The starting design is a 90-residue minibinder modelled against a DUF2007 domain-containing protein from Bacteroidota. Every structure and outcome here is computed rather than measured.

Target: MEDELKLVFTGSEIEAAFIEELLQENGIGAINRNLLSESIMAGWASGGPEDACELYVEAELAVKAEKIINDYLSSR

Starting binder: SNALFQEFLRTLRSAIPGVPEERVRYLFEDARDTAAAQPELDEEPVRRLLPILVRAAKKDVGVPPSREVPPEIMERLFQVLLADVREAMQ

Co-folded model of the target and the binder:
Amino acid sequence: MEDELKLVFTGSEIEAAFIEELLQENGIGAINRNLLSESIMAGWASGGPEDACELYVEAELAVKAEKIINDYLSSR
Amino acid sequence: SNALFQEFLRTLRSAIPGVPEERVRYLFEDARDTAAAQPELDEEPVRRLLPILVRAAKKDVGVPPSREVPPEIMERLFQVLLADVREAMQ
């Protein structure tokens, strides 16, 4: 059976990359999809959409990943 | 401040030519806001976030991740971003 991916974070490009590194430090691989990069728009102004990036993990790791992410978000 | 952003842009382009200005502005402001949201009021968030920003800029222009930015350029980028984060936290 193929593994399913579950969305665990949506946010800015820099914060999503930081969280991706945080998950990797905890042994959790994530897929980072940058929606702005994939759409590529000429003349794109600063202050793009707040949910520019999505992080996905394998569904079996999602509960652990969500706990790590929620702990980070509540501590900041 | 715009002055800090312009210094950051010029410095970044000295190592990674061709990164569009509006793209650098987005990354700079994103990193500032992400760092300013951290619970600690020191330079640690900037130390962690600057390499992430530089990696994104390299990816934008097709520079391999293994191509290092010279340490003196990274130090200058660090100081400029840190200054802007401190401004935002005041």

The binder's helix 2 lies against target Ser12 through Glu15, and the following loop reaches Tyr72 and Arg76. Its helix 3 covers target Ile14, Ala17 and Phe18, with salt bridges to Glu21 and Glu25. Each candidate mutates the reference, the best binder so far.

## Thr34Ile

Problem: Thr34, in helix 2, rests against target Glu15. What does a hydrophobic isoleucine do here?

Solution: It ranks lower. Ile34 reaches target Ile14 and Phe18 too, but the pose shifts and binder Asp30 loses its hydrogen bonds to the backbone of target Glu13 and Ile14. That probably outweighs the added packing.

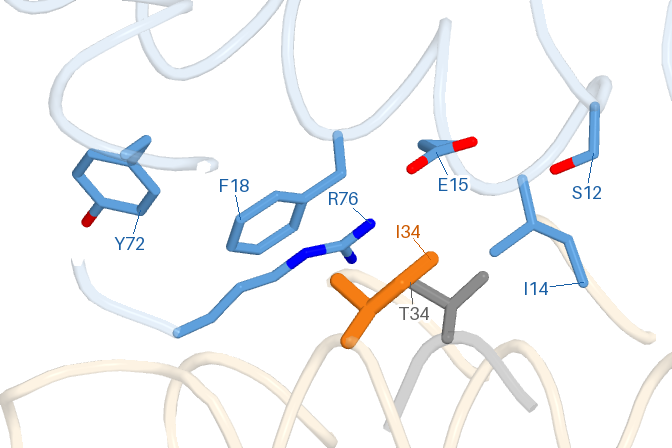
Thr34Ile near target Ile14, Glu15 and Phe18, with the old side chain gray, the new one orange and target residues blue. These views use one predicted model apiece and draw its polar contacts as dashes; only those that persist from model to model count as bonds in the text.

## Tyr26His

Problem: Tyr26, in helix 2, leans on target Trp44, Gly47 and Gly48. How does a smaller ring fare?

Solution: It gives a predicted gain and becomes the reference. His26 only grazes target Glu13 and Pro49, so the contacts offer no clear explanation.

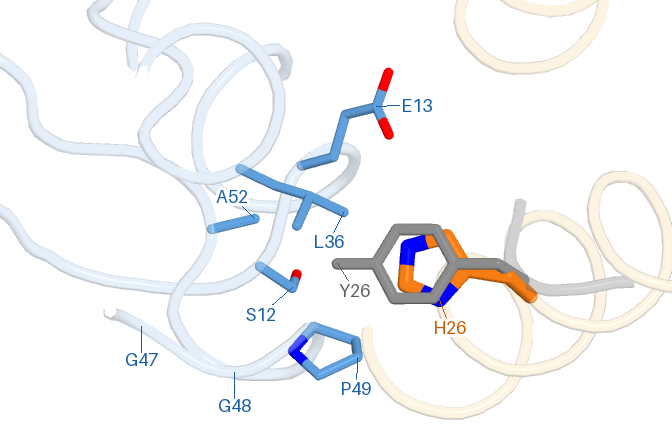
Tyr26His with target Glu13, Gly47, Gly48 and Pro49.

## Arg55Ile

Problem: Arg55, in helix 3, forms a salt bridge with target Glu21. Can isoleucine take its place?

Solution: The mutation is predicted to impair binding. Ile55 finds no lasting contact, probably because a short, uncharged side chain has little to offer a glutamate.

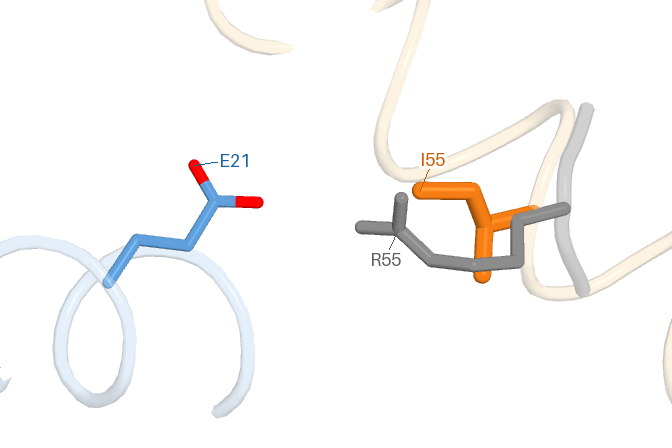
Arg55Ile beside target Glu21.

## Leu53Trp

Problem: Leu53, in helix 3, just brushes target Ile14. What happens with tryptophan?

Solution: The result is a large predicted loss. The binder cannot be placed reliably on the target; the bulky ring may crowd the interface or the binder's own core.

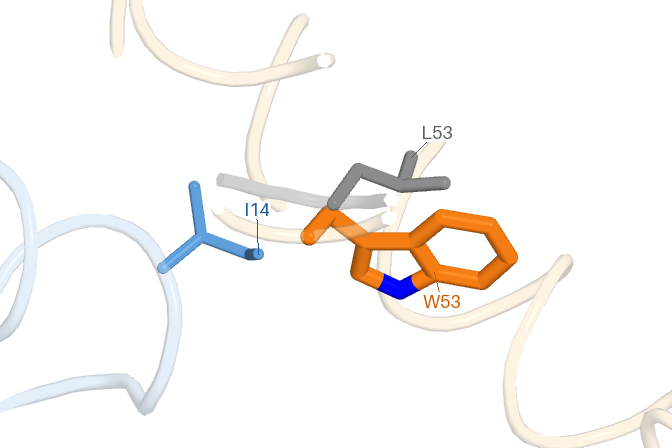
Leu53Trp overlaid on the earlier pose, near target Ile14.

## Ala56Pro

Problem: Ala56, in helix 3, makes faint contact with target Glu13. How does proline do?

Solution: It ranks far lower, with no dependable binding pose. Proline lacks the backbone hydrogen that helices use for bonding, so it probably distorts helix 3.

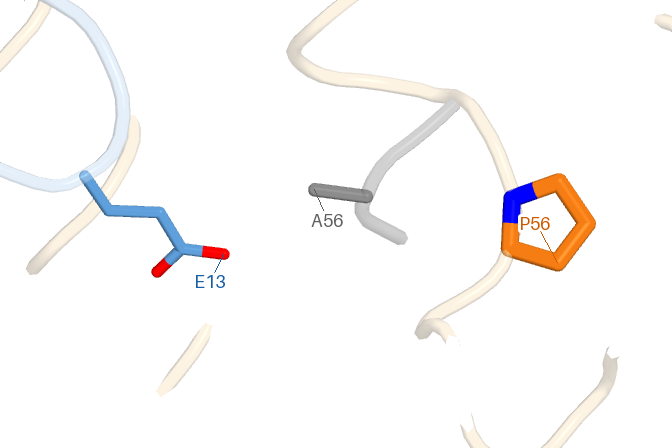
Ala56Pro overlaid on the earlier pose, near target Glu13.

## Ile52Tyr

Problem: Ile52, in helix 3, nestles among target Ile14, Ala17, Phe18 and Glu21. Does tyrosine suit this patch?

Solution: The candidate is predicted to bind worse. Tyr52 hydrogen-bonds to Glu21 but leaves Ile14, and binder Arg48 loses its salt bridge to target Glu25. A compact aliphatic side chain seems to fit better.

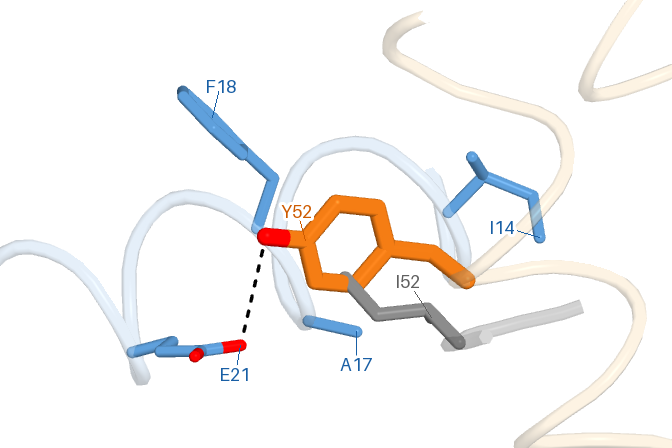
Ile52Tyr among target Ile14, Ala17, Phe18 and Glu21.

## Pro39Lys

Problem: In the current reference, the loop residue Pro39 sits against target Ser75. What does lysine change?

Solution: It is predicted to improve binding and is carried forward. Lys39 has no consistent partner in this model. A freer loop or added positive charge near an acidic target might help, but the contacts do not settle it.

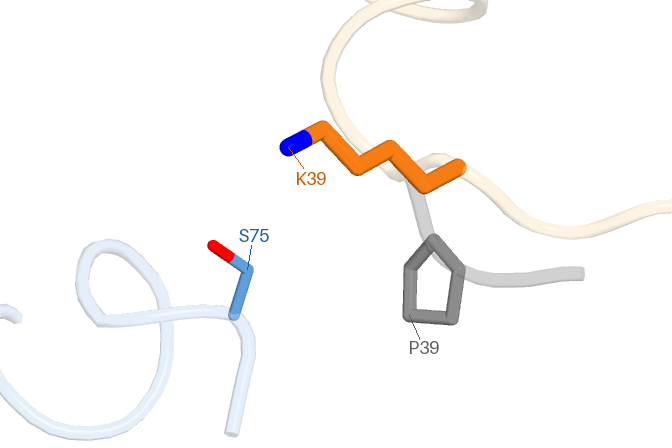
Pro39Lys near target Ser75, with the old binder overlaid on the new pose.

## Thr34His

Problem: Thr34 now touches target Ile14 as well as Glu15. How does a polar ring compare?

Solution: Histidine is predicted to be very harmful. It keeps Glu15, loses Ile14 and hydrogen-bonds to target Tyr72, while binder Gln38 gives up its own bond to that tyrosine. Together with the isoleucine result, this suggests little room for larger side chains.

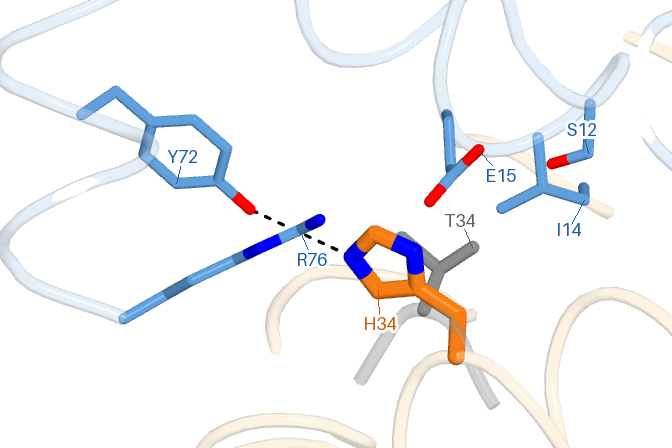
Thr34His with target Ile14, Glu15 and Tyr72.

## Ala56His

Problem: Ala56 lies at the fringe of target Glu13. What does histidine do there?

Solution: The ranking hardly moves, so alanine stays. His56 presses against Glu13 and hydrogen-bonds to it, as binder His26 now does, but Thr34 loses touch with target Ile14. The changes may offset each other.

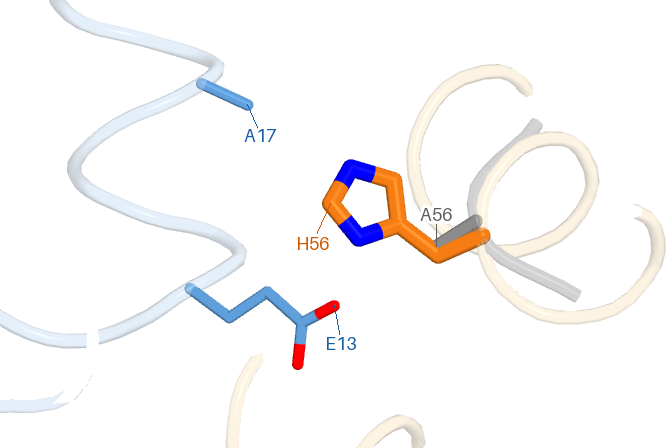
Ala56His near target Glu13 and Ala17.

## Pro45Phe

Problem: Pro45, in helix 3, has no regular contact with the target. What comes of phenylalanine?

Solution: This candidate ranks higher and becomes the reference. Phe45 settles against target Phe18 and Tyr72. Burying these aromatic surfaces probably more than repays the loss of the hydrogen bond from binder Gln38 to Tyr72.

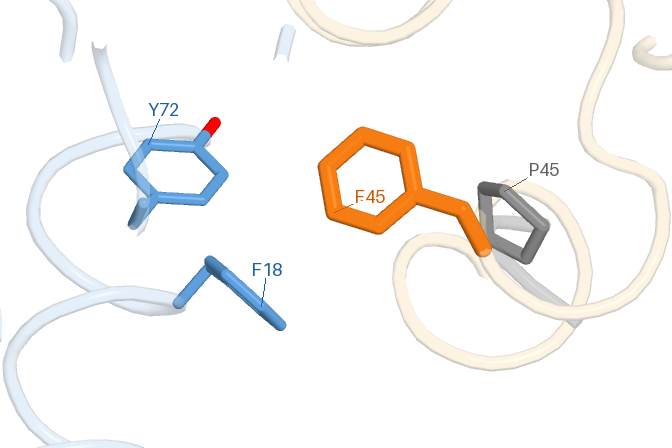
Pro45Phe with target Phe18 and Tyr72.

## Arg48Gln

Problem: Arg48, in helix 3, lies along target Phe18 and forms a salt bridge with Glu25. How does neutral glutamine compare?

Solution: The mutation is predicted to be harmless but no gain, and Arg48 remains. Gln48 loses the bridge and only skims Phe18, suggesting that this charge pair contributes little.

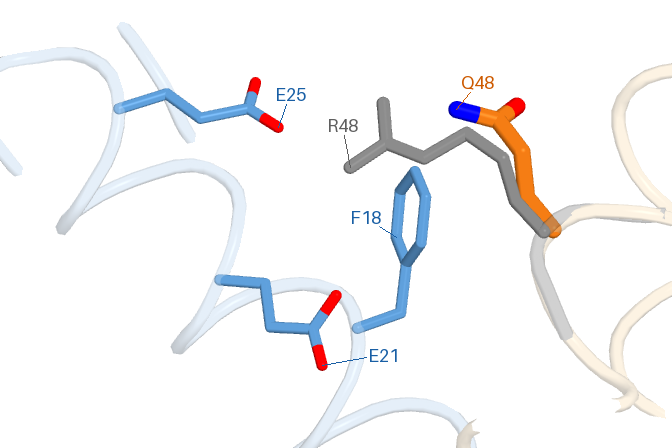
Arg48Gln near target Phe18, Glu21 and Glu25.

## His26Tyr

Problem: His26 has no stable target contact in the current reference. What if tyrosine returns?

Solution: The two rank about equally, and histidine is kept. Tyr26 now meets target Leu36 and Pro49 instead of its original partners. Histidine's earlier advantage may depend on the rest of the design.

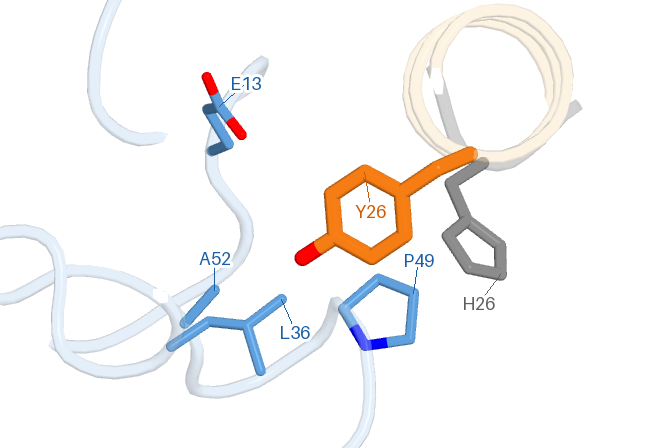
His26Tyr near target Leu36 and Pro49.

## Lys39Tyr

Problem: Lys39 now rests against target Arg76. How does an aromatic residue fare in this loop?

Solution: Predicted binding is essentially unchanged, so lysine stays. Tyr39 scarcely reaches Arg76. Since an uncharged residue does as well, the earlier gain may owe more to removing proline than to adding charge.

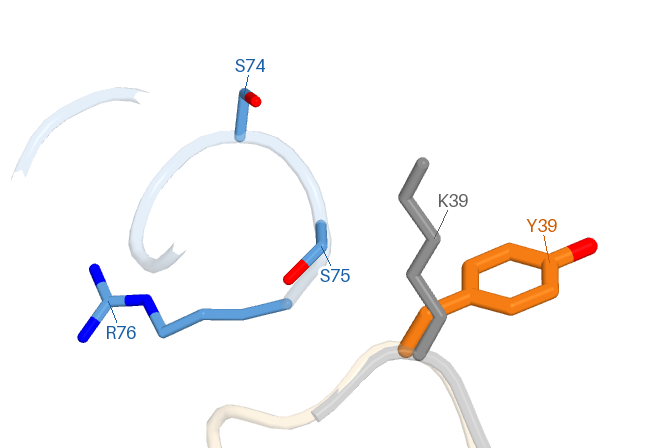
Lys39Tyr near target Ser74, Ser75 and Arg76.

## Ala56His with Phe45 present

Problem: Ala56 still only grazes target Glu13. What does histidine do in the current reference?

Solution: Again it is predicted to be neutral and is not adopted. The hydrogen bond to Glu13 reappears, but an exposed bond like this may merely replace one to water.

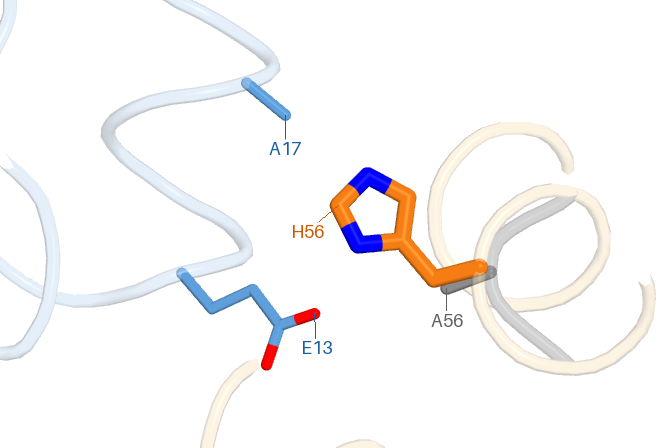
Ala56His in the Phe45 design, near target Glu13 and Ala17.

## Ala31Val

Problem: Ala31, in helix 2, sits against target Ile14. What does a larger, branched side chain do?

Solution: Valine ranks level with alanine, which is retained. Val31 keeps the contact and binder Leu27 also meets Ile14, so the extra bulk seems to fit without adding much.

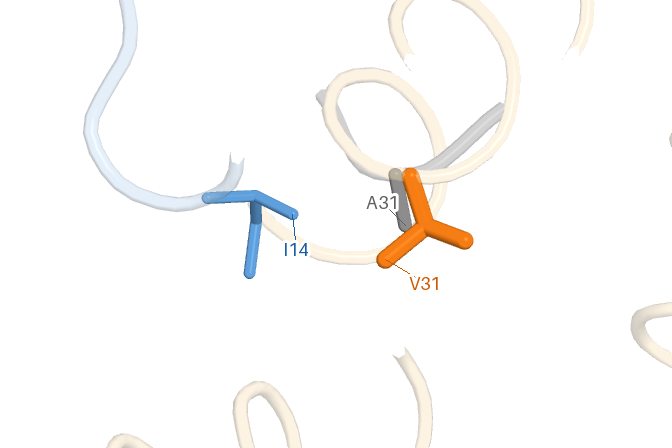
Ala31Val beside target Ile14.

## Ala56Lys

Problem: Ala56 is within glancing reach of target Glu13. What does an opposite charge do?

Solution: There is no clear predicted gain or loss, and the reference stands. Lys56 forms a salt bridge with Glu13, but that glutamate already pairs with binder Arg23, perhaps leaving little to gain.

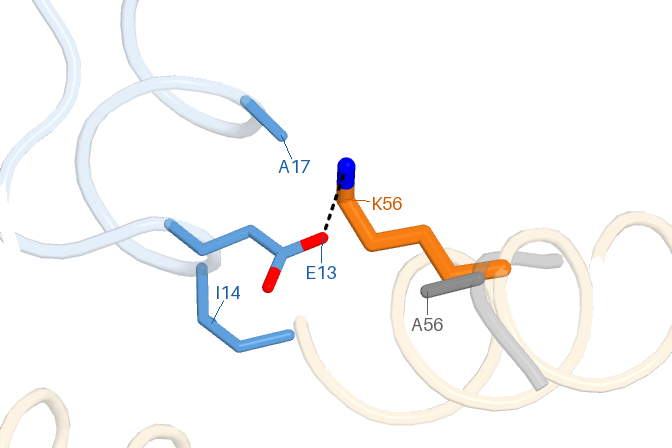
Ala56Lys near target Glu13, Ile14 and Ala17.

## What this target wants

The best design overall carries Tyr26His/Pro39Lys/Pro45Phe. It ranks far higher than the start, and its interface is predicted with confidence.

Final binder: SNALFQEFLRTLRSAIPGVPEERVRHLFEDARDTAAAQKELDEEFVRRLLPILVRAAKKDVGVPPSREVPPEIMERLFQVLLADVREAMQ

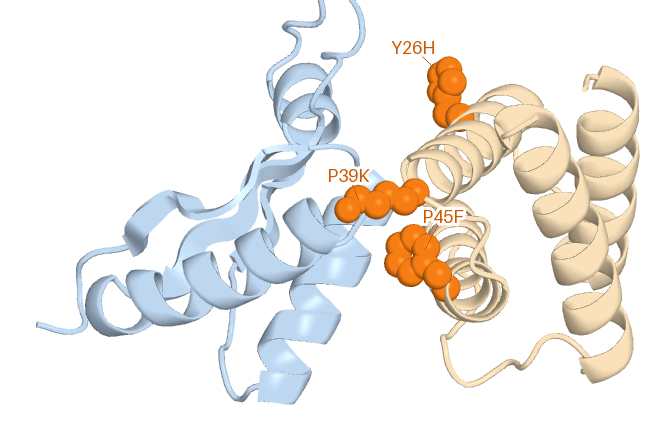
The final complex, with the target pale blue, the binder pale orange and the side chains that differ from the start as orange spheres.

The predictions favor hydrophobic cover for target Ile14, Ala17, Phe18 and Tyr72. On the binder, that means an aromatic ring at 45, aliphatic Leu49 and Ile52, and a small residue such as alanine or valine at 31.

Around this patch, they favor Arg55 paired with target Glu21 and a compact threonine at 34. Binder Asp30, bonded to target Ser12 and the adjoining backbone, and Arg23, paired with Glu13, also look worth keeping, though neither was mutated. Other binder positions appear more forgiving: 26 takes histidine or tyrosine in the final context, 39 lysine or tyrosine, 48 arginine or glutamine, and 56 alanine, histidine or lysine.

The models disfavor larger residues at 34, bulky aromatics at 52 and 53, isoleucine in place of the charge at 55, and proline at 56. Extra hydrogen bonds or salt bridges from position 56 to target Glu13 bring no predicted benefit.